Reviewing a nanobody against the DUF6922 domain protein

The surface this binder covers is a patch of helices and adjoining loops with a greasy, partly aromatic center. Acidic residues lie along one side, and a few polar and basic ones are scattered around the rest. It belongs to a DUF6922 domain-containing protein from the Patescibacteria group, and the sequence shown may be only one domain of it. The binder is a nanobody, a single antibody domain that makes contact mainly through three loops, CDR1 to CDR3. Every structure and every verdict below is a computed prediction; nobody has tested any of it at the bench.

Target sequence: MIKQSKAKLDKTLFWDIDINDLDFKKNTRFIVSRVLQWGDMEDYQQIKKYYGLSKIKNIAPKVKYLDRKSLNFWSQVFNIPKNKFLCFKTHLNKKQSAFLAR
Starting binder sequence: QVQLQESGGGLVQAGGSLRLSCAASGSDLSFYNVDWDRQAPGKQRELVATINFLDVTSYADSVKGRFTISRDNAKNTVYLQMNSLKPEDTAVYYCNALMFGRGGDFQDYWGQGTQVTVSS

Numbering simply counts along each chain, so it does not follow antibody schemes. Both chains have an R102, so watch which one is meant. In the starting model, the binder's F53 (CDR2) and F100 (CDR3) cover the target's greasy center: M41, Y44, F73 and W74. Binder R102 (CDR3) forms salt bridges with target D10, D40 and D43. Binder F106 (CDR3) lies against target K69, S70 and F73, while binder D35 (CDR1) and D37 (framework) pair with the target's own R102.

The first mutant carries N52→Y in CDR2 and G101→S in CDR3. What this pair does, basically, is reduce predicted binding, and by a wide margin. N52 uses its side chain to hydrogen-bond the backbone of target Q76 and V77, and it also rests on V77. G101 only grazes target G39 and D40. With both changes, the model no longer settles on a trustworthy pose. Tyrosine's much greater bulk may be hard to fit at 52, but the pair does not show which change does the damage. The working design stays as it was.

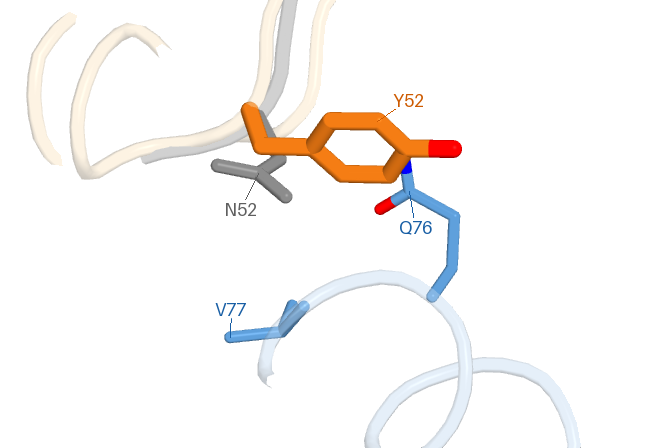
Close-up of N52→Y beside target Q76 and V77, with the variant laid onto the earlier design's pose. These views use one predicted model apiece and draw its polar contacts as dashes; the discussion ignores those that don't recur across predictions.

Next come F100→M and R102→E, both in CDR3. This mutant is likely, on the computed evidence, to bind the target far less avidly than the working design. F100 spreads over G39, D40, M41, Y44, F73 and W74 of the target, and R102 holds the acidic cluster. The mutant's pose cannot be trusted, so there are no new contacts to read. Glutamate puts a negative charge among aspartates, which probably repels, though the loss of the aromatic ring at 100 may share the blame. Neither change is kept.

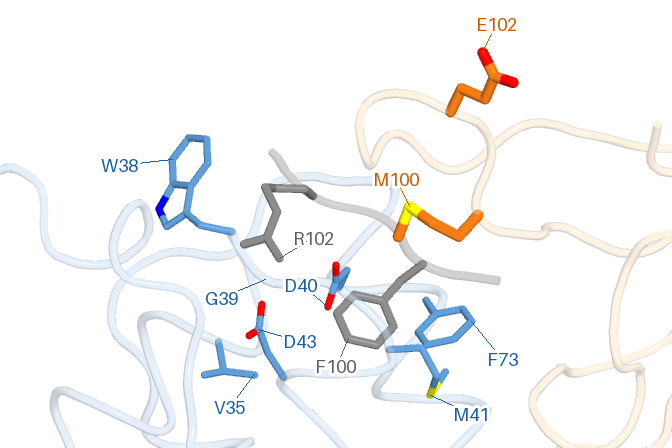
Close-up of F100→M and R102→E near target D40, M41, D43 and F73, with the variant laid onto the earlier design's pose.

The F53→W, F100→Y mutant — drop; it is predicted to bind the target far worse. Both positions face the greasy center, where F53 touches M41, Y44, F73, W74 and V77. Both replacements keep an aromatic ring, yet the model again finds no pose it can stand behind. Perhaps the larger tryptophan crowds a surface already filled by phenylalanine, but the two changes cannot be separated. The working design keeps both phenylalanines.

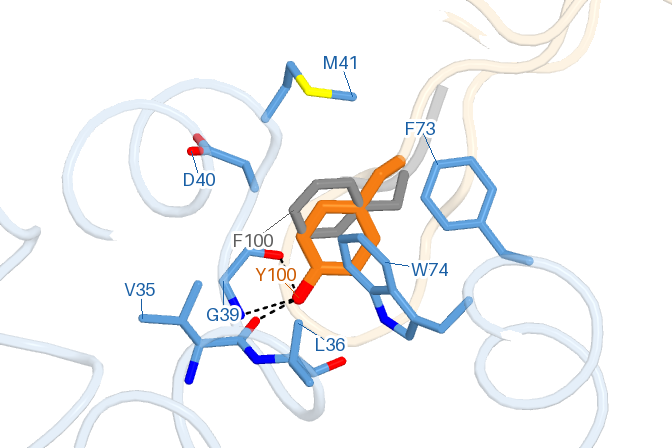
Close-up of F100→Y near target D40, M41, F73 and W74.

Then N33→R in CDR1 is paired with M99→R in CDR3. The effect of the two on predicted binding is negative. N33 touches target F73 and hydrogen-bonds Q76; R33 keeps the hydrogen bond and leans on Q76, but gives up F73. At 99, arginine still rests on target M41, as methionine did. Two added positive charges are probably a poor match for the nonpolar F73 and M41, though the share of each change is unknown. Neither goes forward.

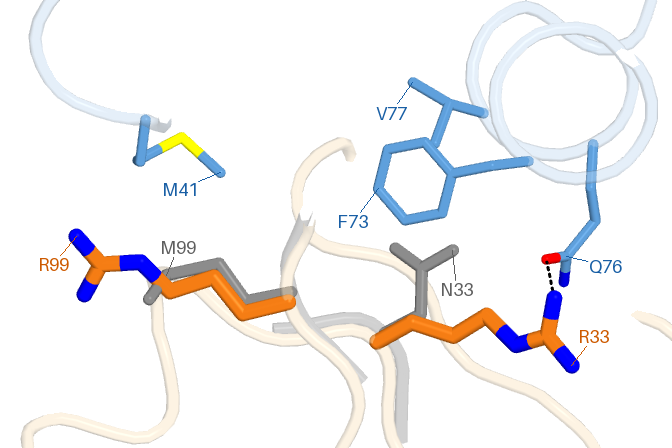
Close-up of N33→R and M99→R near target M41, F73, Q76 and V77.

Two neighbors in CDR3 change in the next mutant. Log: mut=F100→P, G101→A vs ref=the working design -> better, as predicted. P100 touches D40, M41 and F73, a smaller set than F100 reached, and A101 makes only slight contact with W38, G39 and D40. Binder T50 gains contact with target Q76, while binder R102 loses its backbone hydrogen bond with G39. The contacts do not explain the gain, and the pair does not say which change earns it. Both are carried forward, so the working design now has P100 and A101.

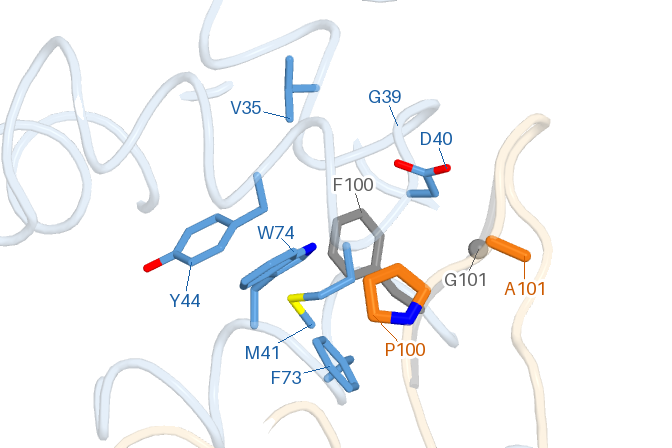
Close-up of F100→P and G101→A near target G39, D40, M41, F73 and W74.

R102→K is a single change. It seems that this change, when placed in the working design, is strongly unfavorable to predicted binding. Binder R102 forms salt bridges with target D10, D40 and D43 and also lies against D10 and D40. Lysine is positive too, yet the model offers no reliable pose for it. Charge alone therefore does not account for the result. Arginine stays.

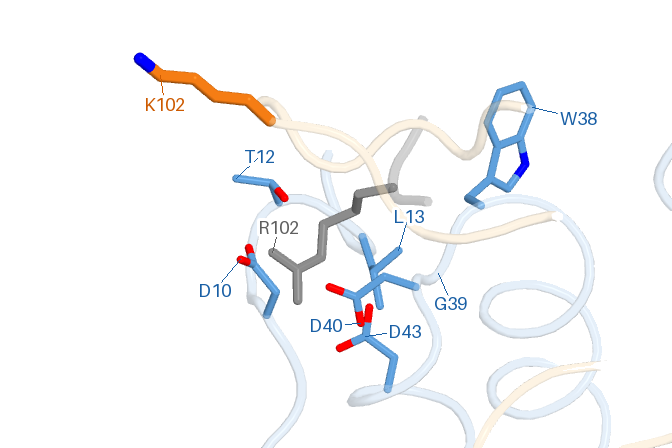
Close-up of R102→K near target D10, D40 and D43, with the variant laid onto the earlier design's pose.

Now P100→A, on its own. What it does, basically, is reduce binding, by a large predicted margin. A100 still touches target M41 and F73 but no longer D40, while binder N33 gains a hydrogen bond to Q76. Alanine's smaller side chain plausibly covers too little here, though so modest a shift in contacts hardly explains so large a drop. P100 stays.

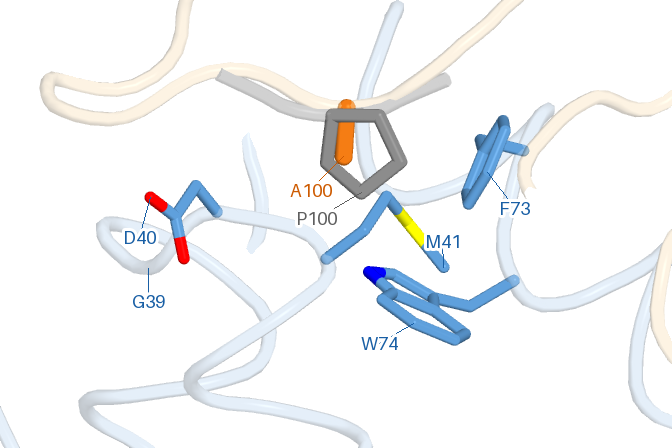
Close-up of P100→A near target D40, M41, F73 and W74.

At the far end of CDR3, F106→A is the only change. The mutant is likely to bind the target far less avidly than the working design, according to the prediction. F106 lies across K69, S70 and F73; A106 has no lasting contact with the target, and the whole pose shifts. The backbones of binder S30 and F53 pick up hydrogen bonds to Q45, and binder F31 reaches E42. In exchange, N33 loses F73 and T50 loses Q76. Removing a large aromatic side chain probably takes away a main anchor. F106 stays.

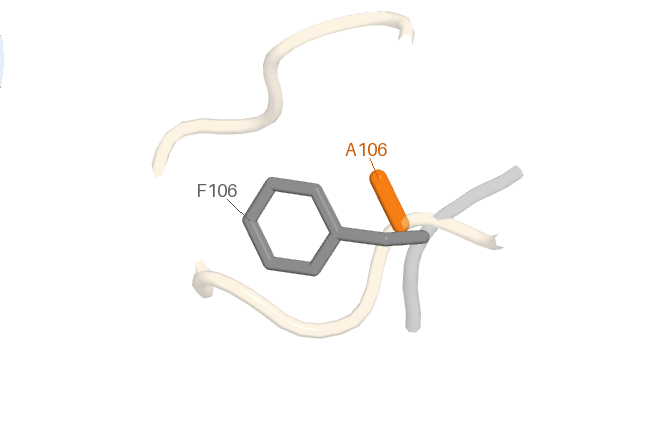
Close-up of F106→A with the old binder laid onto the new pose; no target residue is close enough to be drawn.

The D35→V mutant, changed in CDR1 — drop; it is predicted to bind the target worse. D35 forms a salt bridge with the target's R102. V35 still lies against that arginine but has no charge to offer it, and binder T50 loses its contact with target Q76. The lost charge pairing is the likely reason. D35 stays.

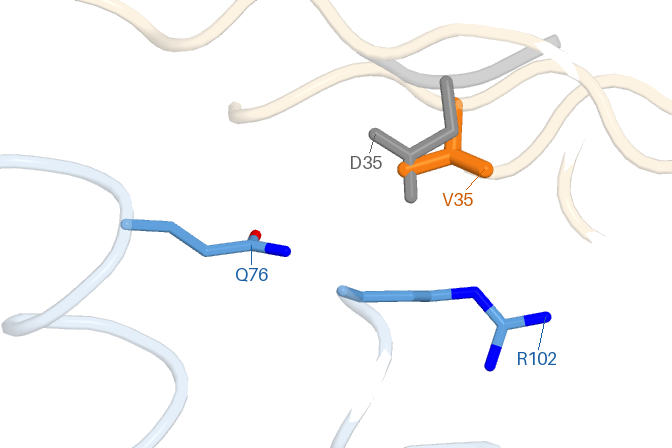
Close-up of D35→V near target Q76 and R102.

Position 52 comes up again, this time as N52→T alone. The effect of this change on predicted binding is positive. T52 gives up the hydrogen bonds to the backbone of Q76 and V77 but rests against both residues. Binder L98 gains contact with target K69, while T50 loses its hydrogen bond and its contact with Q76. That reads as a trade, so the contacts do not fully explain the gain. T52 is carried forward, joining P100 and A101 in the working design.

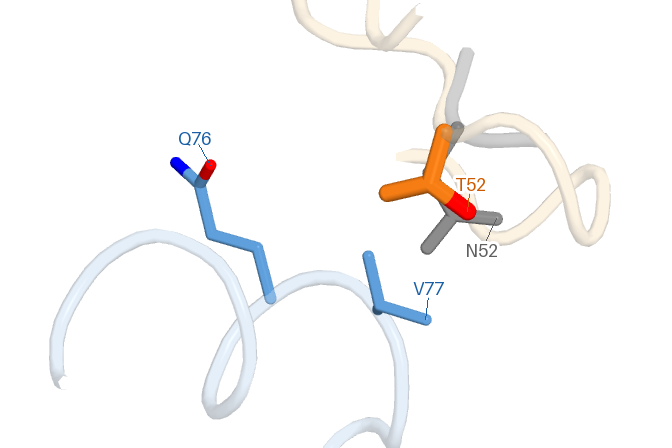
Close-up of N52→T near target Q76 and V77.

The next mutant puts tyrosine at two positions. Log: mut=F53→Y, L98→Y vs ref=the working design -> worse, as predicted. Y53 keeps M41 and V77 but loses Y44, F73 and W74. Y98 holds on to F73 and hydrogen-bonds Q76, but lets go of K69. Around them, binder F31 gains Q45, L54 loses L53 and V77, and V56 loses N79. The added polar hydroxyls probably suit this greasy center poorly, though the pair does not separate the two changes. F53 and L98 stay.

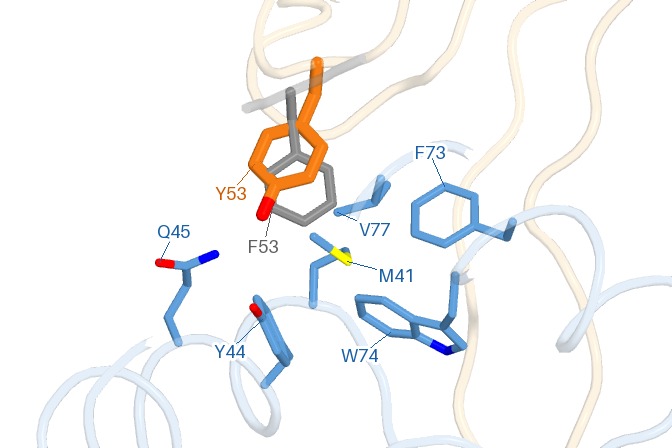
Close-up of F53→Y near target M41, Y44, F73, W74 and V77.

P100→G is another single change. It seems that this change, when placed in the working design, is highly unfavorable to predicted binding. P100 now touches D40, M41, F73 and W74, and with glycine the model cannot commit to a pose. Glycine has no side chain to cover that surface, which is the likely trouble. P100 stays.

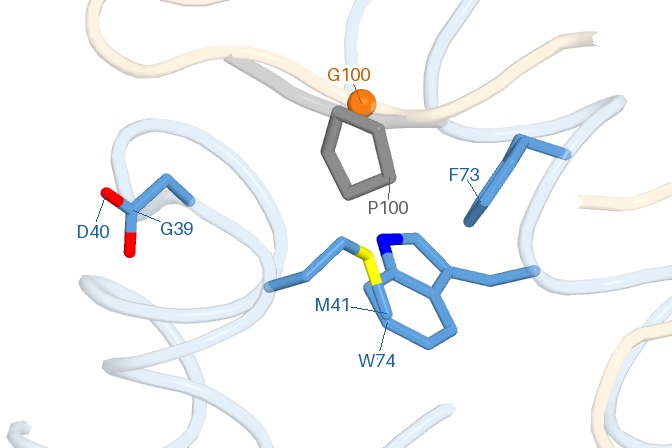
Close-up of P100→G near target D40, M41, F73 and W74.

P100→T and R102→K come together. What the pair does, basically, is leave predicted binding about as it was. T100 still covers D40, M41 and F73, and its side chain hydrogen-bonds the backbone of G39. K102 keeps the salt bridges with D10, D40 and D43 but loses R102's contact with L13. Preserved charge pairing probably helps this mutant hold level, but the two changes are not tested apart here. With no gain, neither is carried forward.

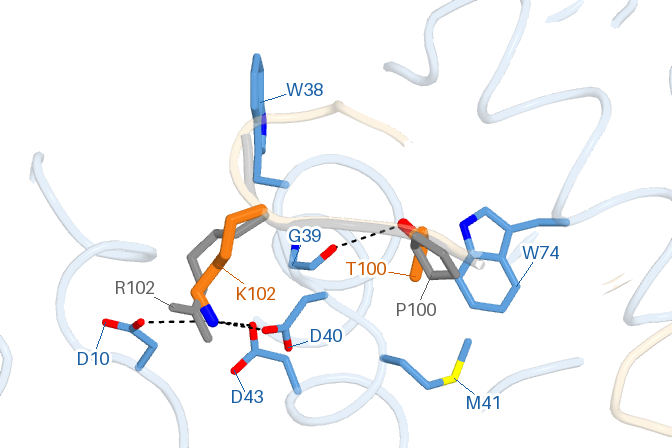
Close-up of P100→T and R102→K near target D10, G39, D40, M41 and D43.

T52→V in CDR2 joins G103→V in CDR3. This mutant is likely, by the model's estimate, to bind the target far less avidly than the working design. T52 rests on Q76 and V77, and G103 shares a backbone hydrogen bond with target W38. No dependable pose remains. Valine's extra bulk at 103 may disturb the loop there, but T52→V cannot be ruled out as the cause. Both original residues stay.

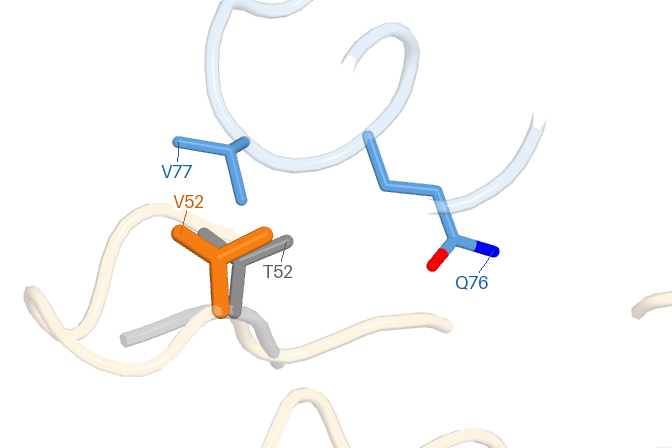
Close-up of T52→V near target Q76 and V77.

G104→E, also in CDR3, is tried alone. The mutant — drop; it is predicted to bind the target worse. G104 sits lightly beside Q37, W38 and D67. E104 leans on W38, and binder L98 loses K69. A negative charge near the acidic D67 is probably unwelcome. G104 stays.

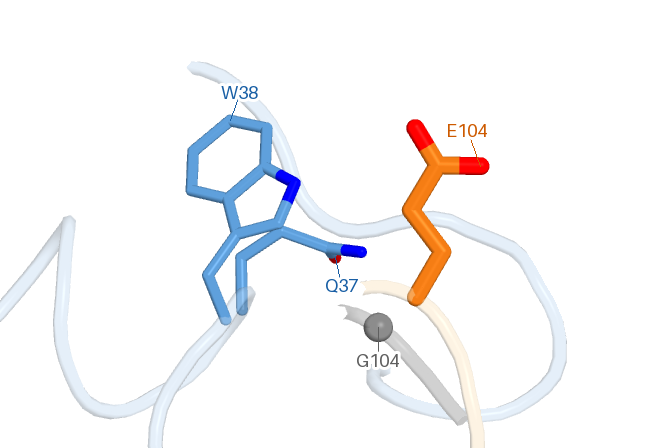
Close-up of G104→E near target Q37 and W38.

L54→E swaps a greasy CDR2 side chain for a charged one. The effect on predicted binding is neutral. L54 rests on L53 and V77; E54 keeps V77, hydrogen-bonds Y44 and forms a salt bridge with K48. Elsewhere, binder N96 hydrogen-bonds the target's R102, W110 touches that same arginine, and P100 gains a backbone hydrogen bond with M41. The new charge pairing plausibly makes up for the lost greasy contact. L54 stays, as the change brings no improvement.

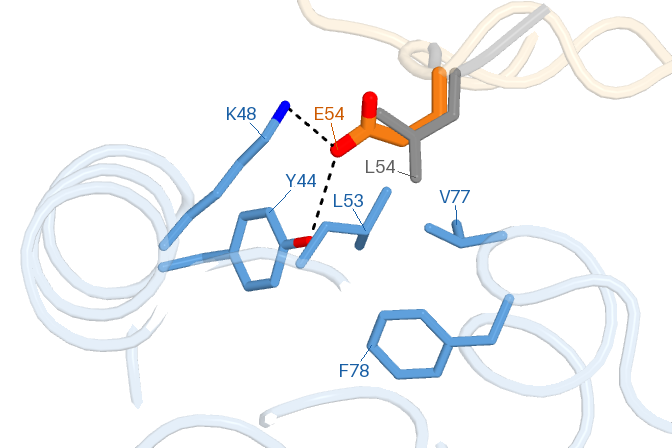
Close-up of L54→E near target Y44, K48, L53 and V77.

The last mutant returns position 52 to asparagine and changes F106 as well. Log: mut=T52→N, F106→L vs ref=the working design -> far worse, as predicted. T52's contacts with Q76 and V77 and F106's with K69, S70 and F73 give way to a pose too uncertain to interpret. Leucine is greasy but lacks the aromatic ring, which may matter here; still, the pair does not isolate it. T52 and F106 stay.

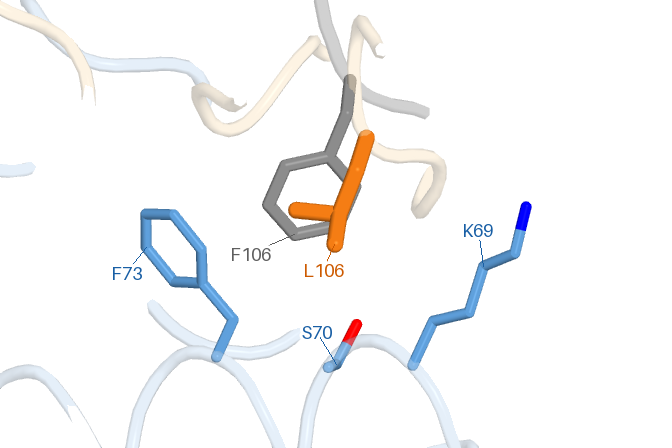
Close-up of F106→L near target K69, S70 and F73.

The best design is therefore the start plus N52→T, F100→P and G101→A. It is predicted to bind far better than the starting binder, and its modelled interface is a confident one.

Final binder sequence: QVQLQESGGGLVQAGGSLRLSCAASGSDLSFYNVDWDRQAPGKQRELVATITFLDVTSYADSVKGRFTISRDNAKNTVYLQMNSLKPEDTAVYYCNALMPARGGDFQDYWGQGTQVTVSS

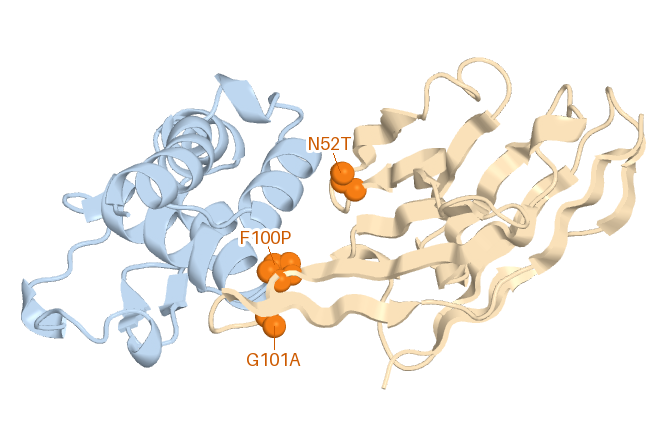
The whole final complex, with the target in pale blue, the binder in pale orange and the side chains that differ from the start as orange spheres.

What does this target want from a binder? The predictions favor greasy side chains over its center: F53 across M41, Y44, F73, W74 and V77, with L98 and M99 beside it. Tyrosine or tryptophan at 53 appears only in pairs that lose ground, so phenylalanine is the safer choice, not a proven need. F106 is the clearest aromatic anchor, since alanine alone there costs a great deal. At 100, proline is favored over alanine and glycine; threonine holds level when lysine is at 102. At 52, threonine is favored over asparagine.

Charge should answer charge. A positive residue at binder 102 faces D10, D40 and D43. Arginine is the safer pick, because lysine fares far worse alone in an earlier working design yet holds level alongside T100 in a later one. Aspartate at 35 suits the target's R102. Position 54 is more forgiving, accepting leucine or glutamate. The predictions advise against glutamate at 104 and small residues at 100 or 106, and they give reason for caution about negative charge at 102, arginines at 33 and 99, and bulk at 103, where only paired changes have been tried.